A lone tryptophan stood on one of the strands that formed the binding site of this target, an iron-sulfur binding protein from Bacillota. The starting design was a minibinder of 70 residues. All structures and outcomes here were computed, so every statement about binding is a prediction and none is a measurement.

Target sequence: MNVLFTEEATRQLDTMVRQQGDPAPALRIAVTGQCHCGSIHFGMAWEQSPRPDDIVLEHGDLRVVVDPASAPHLDEATIDYRSDPMNSGFLVRAAAGGGCGCGG

Starting binder: MEIEEYEVKGVKIRIITDFYNGMAYLEVEDEEGEPYIAMFDSYKSEREKRRILRKIRRRARRIRRLLLAQ

The two are predicted to dock like this:
């Protein structure tokens, strides 16, 4: 599976993981909800103990873990970060696999 | 999972605690409906959970103040 991280997201995550201490944790990205129009909601967390069935992606020095149930929704997704006064945070944009209607 | 949600000037602010993964995060859905994760952290204890939620609520209050100042 493949996930794209923008330059902004990479820079921000590098900073944050360095602040987490040693050893550095993995970043977990998981689906936390779905709505009827295909909007998929994701959560992020620092993961100290990845599970054996987690999918592990490496992005520089950062390990990213995704549970098997979340993986189909994150394949070809883009992880972006925006730093605006009102809009600072991570955006997880699922791949548009054929238009609006579902995130599957 | 616990969700605390409110809306300010058309912007939805959600504070989510996921007990299964031991994580807490702040999700903001802007006026155009695109959600973003403004802050996240993980916890292993009730003390850490309370500390993280205090930080998340402080950030949420700052966002609310900025929205109301527009």
């Amino acid at each position: 599976m493949n996930v794209l991280f923008t330059e902004e997201a990479t820079r921000q995550l590098d900073t944050m993981v360095r602040q987490q201490g040693d050893p550095a944790p993995a970043l977990r990205i998981a689906v936390t909800g779905q709505c009827h129009c295909g909007s998929i909601h994701f959560g992020m967390a620092w993961e100290q103990s990845p599970r054996p069935d987690d999918i592990v992606l490496e992005h520089g020095d950062l390990r990213v873990v995704v549970d098997p149930a979340s993986a189909p929704h994150l394949d070809e997704a883009t992880i972006d970060y925006r730093s605006d006064p009102m809009n600072s945070g991570f955006l997880v944009r699922a791949a548009a696999g054929g238009g609006c209607g579902c995130g599957g | 999972m616990e969700i605390e949600e409110y809306e300010v000037k058309g912007v939805k602010i959600r504070i989510i605690t996921d007990f299964y993964n031991g994580m807490a995060y702040l999700e903001v859905e802007d006026e155009e409906g695109e959600p973003y994760i403004a802050m996240f952290d993980s916890y292993k204890s009730e003390r850490e959970k309370r500390r993280i939620l205090r930080k998340i609520r402080r950030r949420a209050r700052r966002i609310r103040r900025l929205l109301l100042a527009q």

In the starting model, the binder's fourth strand ran alongside the target, with a backbone hydrogen bond from its I37 to the target's F90. In the loop that followed, binder F40 lay against a hydrophobic patch made of target M16, L27, M44, A45, F90 and the tryptophan, W46. Each candidate was made from the working design, the best so far, and compared with it.

## Candidate 1: M1N and I37D

Binder M1 only grazed target T32, whereas I37 rested on target G43 and M44 beside its backbone bond. Replacing both gave a far poorer predicted binder, with no reliable pose. Burying a charged aspartate in nonpolar surroundings was a plausible cause, although the replacements were not tested separately.

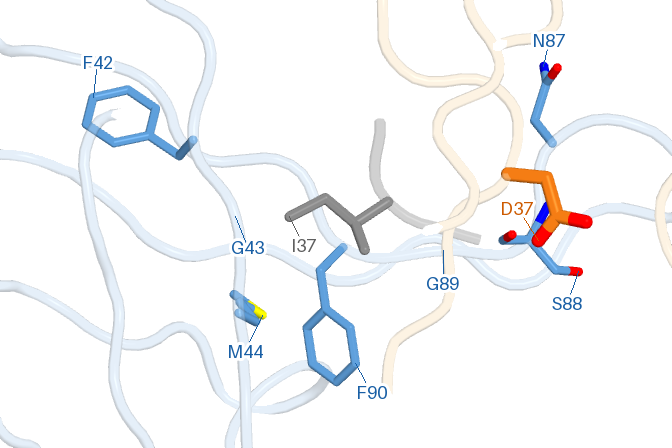
I37D is laid onto the earlier pose near target G43, M44 and F90, with the old side chain gray, the new one orange and target residues blue. Each close-up shows one of several predicted models, with close polar atoms joined by dashes; the description keeps to bonds found in a majority of the models.

## Candidate 2: Y20F, E27R and E34A

Binder Y20 had no stable contact, E27 hydrogen-bonded to target H41, and E34 touched target L91 and formed a salt bridge with R93. The candidate was a poorer predicted binder. Arginine kept a bond to H41 and phenylalanine brushed target R51, but alanine barely reached L91. Losing the salt bridge may have been the main cost.

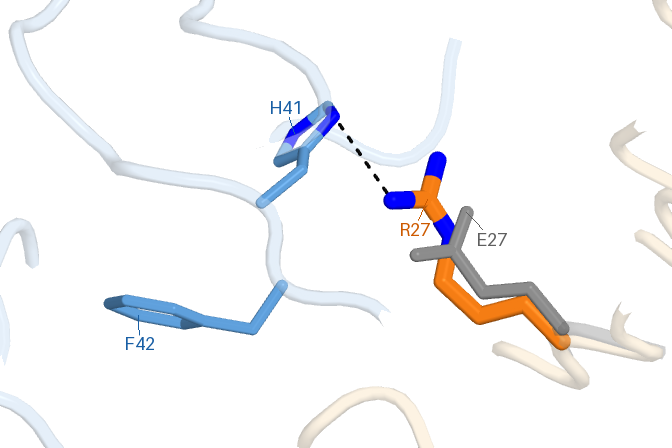
E27R is shown beside target H41 and F42.

## Candidate 3: Y25F and A38M

On the binder's third strand, Y25 lay against target T32 and G43 and hydrogen-bonded to T32, while A38 on the fourth skimmed target S88 and G89. Predicted binding was about the same, and neither replacement was kept. Phenylalanine preserved the packing without the hydrogen bond, and methionine made only faint contact. The pose shifted and traded other contacts, which may have masked any cost of removing the hydroxyl.

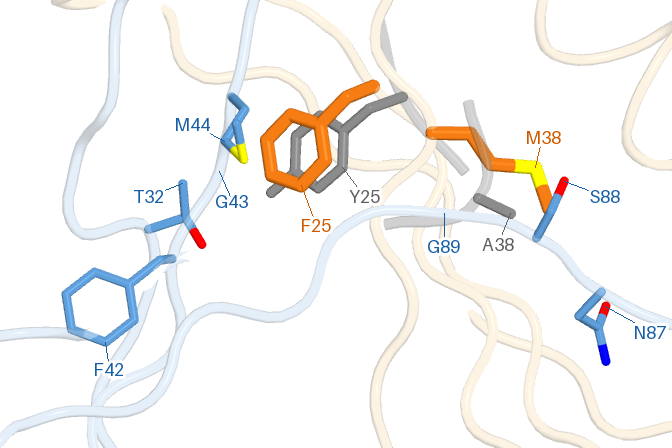
Y25F and A38M are shown with target T32, G43, S88 and G89.

## Candidate 4: E27N, Y36M and I37L

These replacements altered the binder glutamate bonded to target H41, the tyrosine covering target N87, S88, G89 and L91, and the isoleucine on target G43 and M44. A far poorer predicted binder resulted, and it could not be placed confidently. Losing a flat ring and a strand-favoring, beta-branched side chain together may have unsettled the fourth strand.

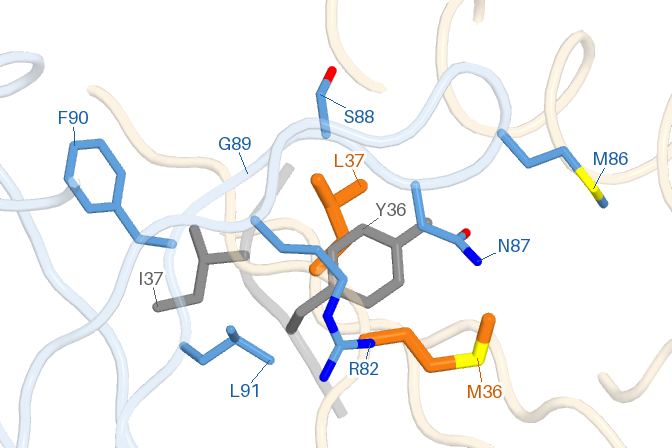
I37L and Y36M are shown near target G89, F90 and L91.

## Candidate 5: E27N, Y36F and S42Q

Here binder E27 and Y36, with the contacts just described, were replaced along with S42, a loop residue bonded to the backbone of target W46. This was a poorer predicted binder. Asparagine lost hold of target H41, while phenylalanine kept most of the tyrosine's packing. Glutamine lay along target A45, W46 and E47 and hydrogen-bonded to E47, but these gains evidently did not offset the costs.

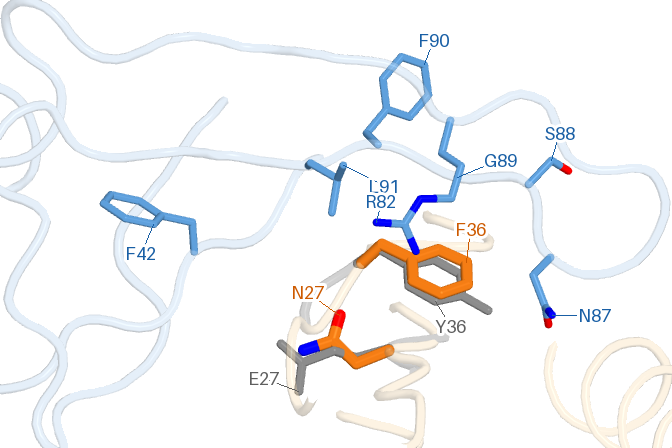
Y36F and E27N are shown with target F42, N87, G89 and L91.

## Candidate 6: E27K, A38Y and S42Y

Binder E27 and S42 supplied hydrogen bonds to target H41 and W46, and A38 sat lightly by target S88 and G89. The three replacements made a much poorer predicted binder. No dependable pose emerged, so crowding by tyrosines in place of small residues remained a conjecture.

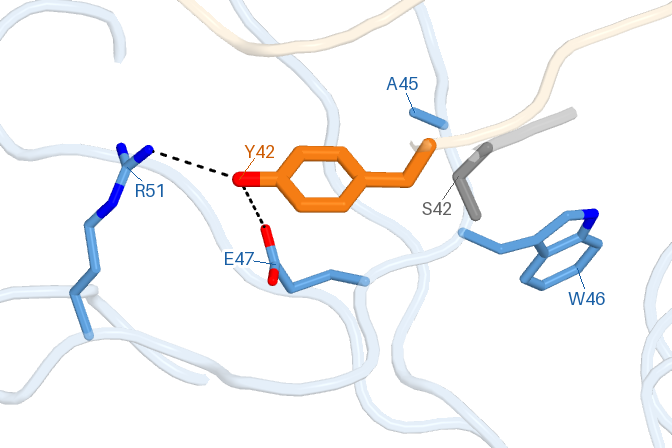
S42Y is shown near target A45, W46, E47 and R51.

## Candidate 7: G22K

Binder G22, on the third strand, had no lasting contact with the target. With lysine there, the candidate was an equivalent predicted binder and was set aside. The lysine found no partner either, which probably explained the tolerance.

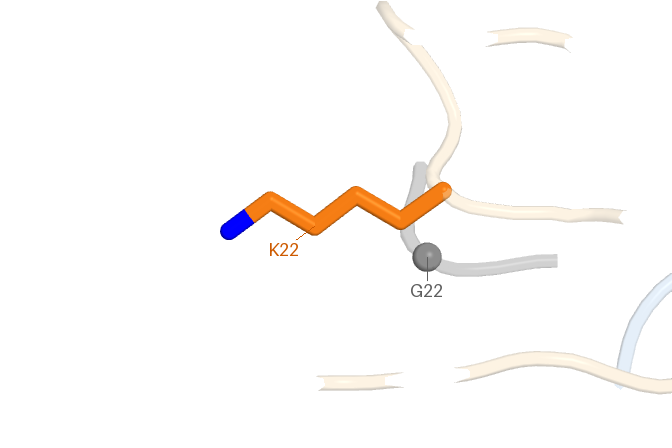
G22K is shown with no target residue close enough to be drawn.

## Candidate 8: R14L, E27L and S42L

Leucine replaced binder R14, which grazed target H41, and the hydrogen-bonding residues E27 and S42. The outcome was a far poorer predicted binder without a trustworthy pose. Leucine's side chain cannot form hydrogen bonds, so lost polar contacts were a possible reason.

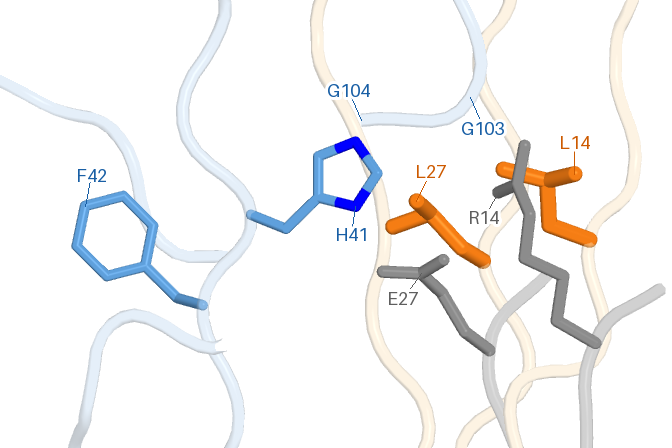
E27L and R14L are shown near target H41, F42, G103 and G104.

## Candidate 9: D41E and L67E

The binder's loop residue D41 just reached target W46, and L67 in its helix had no regular partner. The candidate was neither a better nor a poorer predicted binder, and the working design stood. E41 made no stable contact and E67 only brushed target M86, suggesting that both were peripheral in this pose.

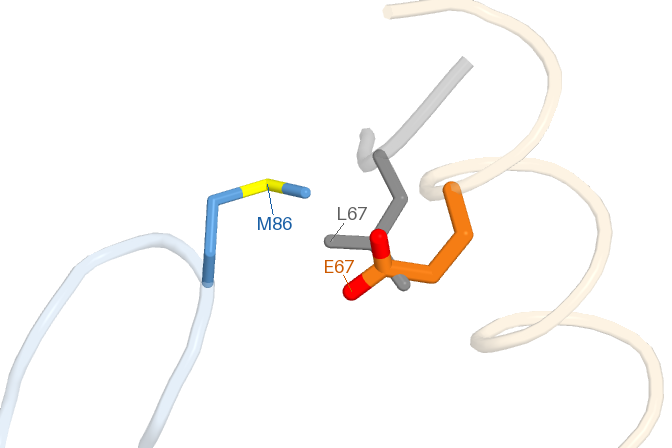
L67E is shown beside target M86.

## Candidate 10: A38N

Binder A38 had only slight contact with target S88 and G89. Asparagine in its place produced a better predicted binder, which became the working design. The new residue hydrogen-bonded to the backbone of target S88, and binder M23 and Y25 gained packing on target M44 and F42, though Y36 left target N87 and S88. A compact amide probably suited this spot because it could satisfy a backbone group, as the side chains of alanine and methionine could not.

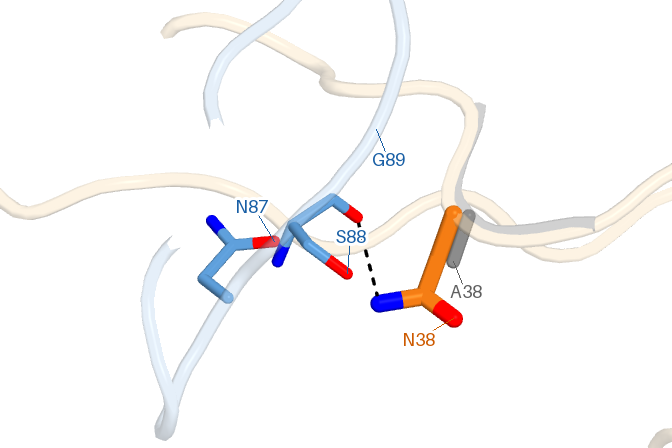
A38N is shown with target N87, S88 and G89.

## Candidate 11: Y36T and I37F

Binder Y36 now rested on target R82 and L91, and I37 still lay on target G43 and M44. Replacing the pair gave a far poorer predicted binder. Yet threonine bonded to target N87, and phenylalanine kept the backbone bond while extending to target F42 and V92. The contacts did not readily explain the decline, although the ring's packing on R82 had gone.

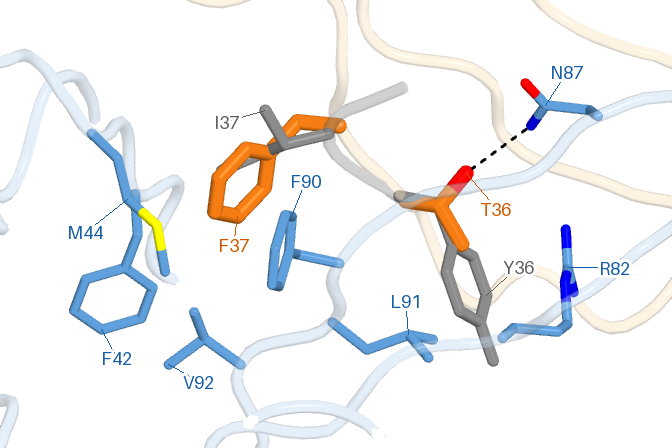
I37F and Y36T are shown among target F42, M44, R82, N87, F90 and V92.

## Candidate 12: P35R

Binder P35, on the fourth strand, lightly touched target F90 and L91. The arginine variant was a comparable predicted binder and was not adopted. It bonded to target S39 and lay against H41, but a salt bridge from binder D30 to target R82 disappeared, perhaps cancelling the gain.

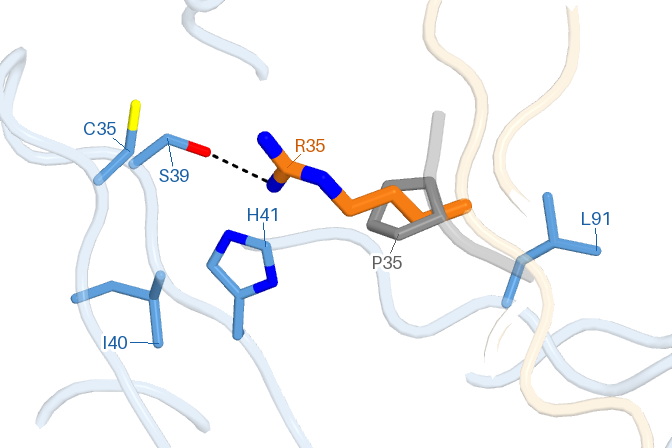
P35R is shown near target S39, H41 and L91.

## Candidate 13: M23L and Y36E

Binder M23 stretched across target G43, M44 and A45, while Y36 covered target R82 and L91. This candidate was a much poorer predicted binder. Leucine reached only A45. Glutamate formed a salt bridge with R82 but also approached the like charge of target D84. Reduced packing, repulsion or both could have been responsible.

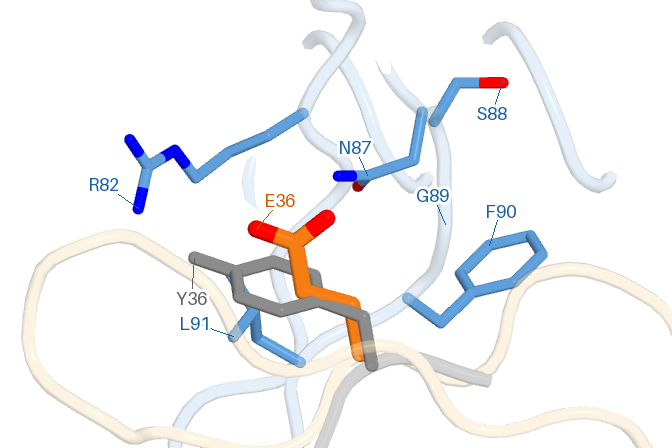
Y36E is shown with target R82, G89 and L91.

## Candidate 14: E5K, N21H and K44R

Binder E5 had no consistent contact, N21 skimmed target R28, A30 and R51, and K44 grazed target Q48. Together the replacements yielded a better predicted binder, and all were carried forward. Histidine settled against target R28 and A30, while K5 and R44 made no stable contact. Its ring was the likeliest contributor, but the added positive charge could also have mattered.

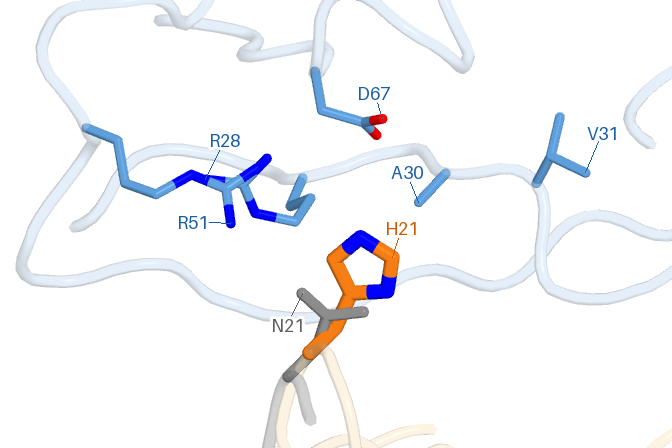
N21H is shown with target R28, A30, R51 and D67.

## Candidate 15: Y36D

Binder Y36, lying on target R82, G89 and L91, was this time replaced alone. Aspartate made the design a far poorer predicted binder. It formed a salt bridge with R82, bonded to target N87 and still touched G89 and L91, but binder M23 left target M44 and binder V28 lost a backbone bond to N87. As with threonine and glutamate, new polar contacts seemed a poor substitute for a broad aromatic ring.

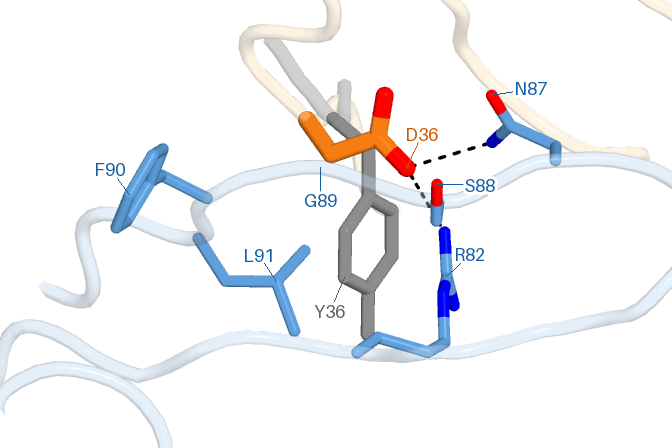
Y36D is shown with target R82, N87, G89 and L91.

## Candidate 16: M23V

Valine replaced the binder methionine that spanned target G43, M44 and A45. The result was a much poorer predicted binder. Like leucine earlier, valine touched only A45, and binder M1 also slipped off target T32. The position appeared to need the reach of a long, unbranched side chain, since hydrophobicity alone was not enough.

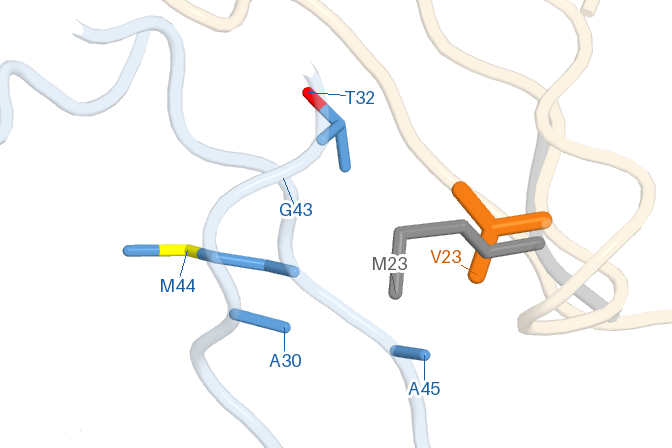
M23V is shown with target G43, M44 and A45.

## Candidate 17: K5E, H21N and N38A

Three binder positions returned to their starting residues: K5, which had no partner, H21, which lay on target R28 and A30, and N38, which bonded to target S88. The reversal gave a far poorer predicted binder. The histidine's packing and the S88 bond vanished, and binder M23 lost target G43 and M44. This agreed with the earlier gains without showing each replacement's share.

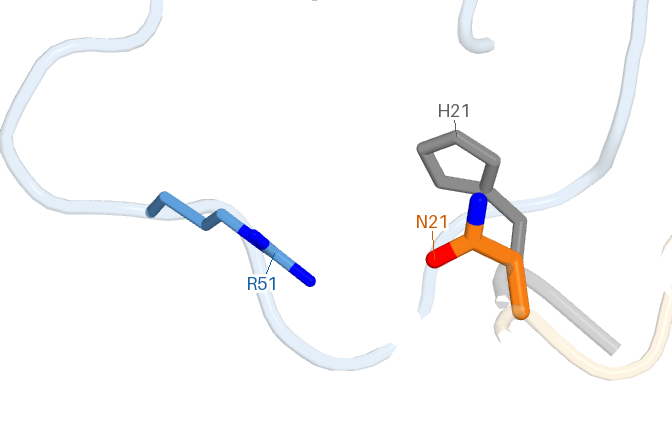
H21N is shown near target R51, with the old binder laid onto the new pose.

## Candidate 18: P35R and M39P

Binder P35 barely met target F90 and L91, and M39, in the loop after the fourth strand, had no steady partner. The double replacement was a better predicted binder and became the working design. Proline nestled against target M44, A45, W46 and F90, arginine bonded to the backbone of target C102, and binder E34 gained a salt bridge with target R82. Because P35R alone had been neutral, the proline probably mattered more, perhaps by stiffening the loop against the hydrophobic patch. The arginine had changed partners, however, and could have contributed.

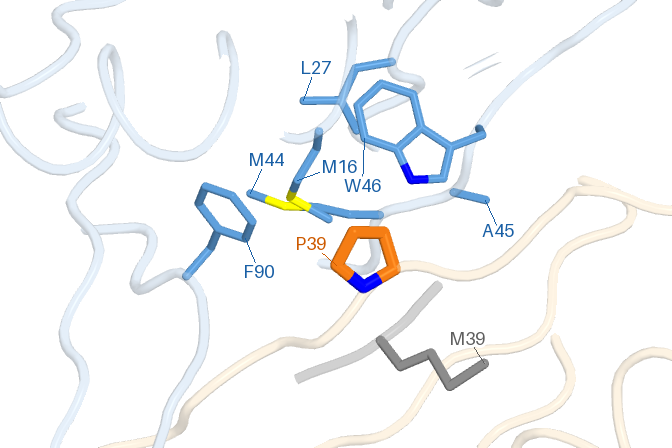
M39P is shown among target M44, A45, W46 and F90, with the old binder laid onto the new pose.

## Candidate 19: I63N

Binder I63 sat in the helix without a stable target contact. Asparagine left an equally good predicted binder and was not retained. It made no steady contact either, consistent with a position outside the interface.

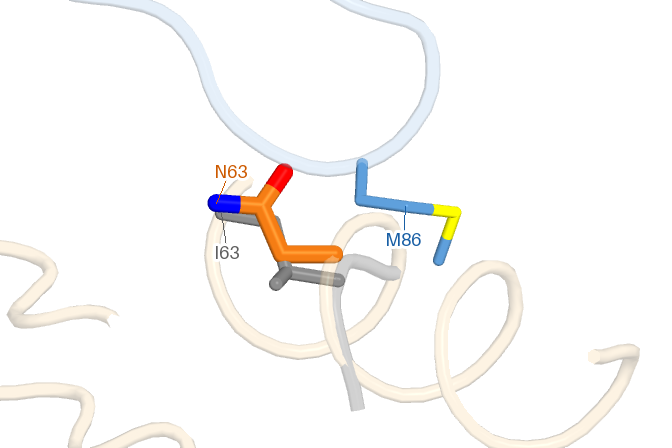
I63N is shown with target M86.

## What the target favored

The best design was candidate 18, a far better predicted binder than the start, with a confidently modelled interface. It carried E5K, N21H, P35R, A38N, M39P and K44R.

Final binder: MEIEKYEVKGVKIRIITDFYHGMAYLEVEDEEGERYINPFDSYRSEREKRRILRKIRRRARRIRRLLLAQ

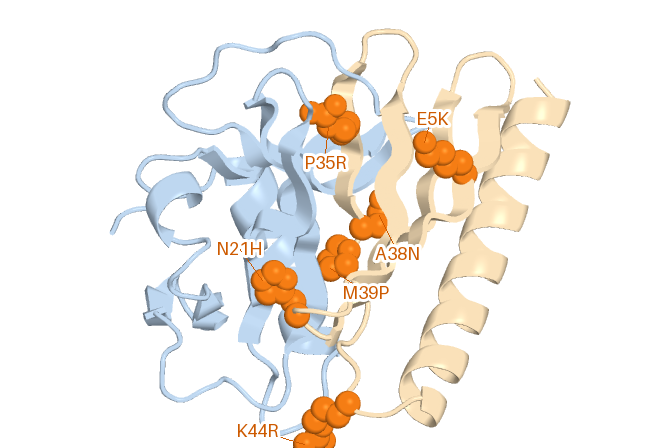
The final complex shows the target in pale blue, the binder in pale orange and the side chains that differ from the start as orange spheres.

The predictions favored an interface centered on the binder's fourth strand, with I37 paired to the backbone of target F90. Position 36 called for a broad aromatic ring over target R82, G89 and L91, and position 38 for a small amide facing the backbone of target S88. Binder E34 supplied an acid for target R82 and R93. Proline at 39 suited the hydrophobic patch by target W46, whose backbone bonded to binder F40 and S42. Across target G43 to A45, the models preferred a long methionine at binder position 23, flanked by the ring of H21 on target R28 and A30 and that of Y25 on target T32.

The clearest things to avoid, by these predictions, were a short acid at binder position 36 and a short, branched residue at 23. Every candidate that replaced binder E27, I37 or S42 was also a poorer predicted binder, but each carried other replacements, so those warnings were less certain. New hydrogen bonds and salt bridges did not by themselves improve predicted binding, and seemed most useful when the main packing was preserved.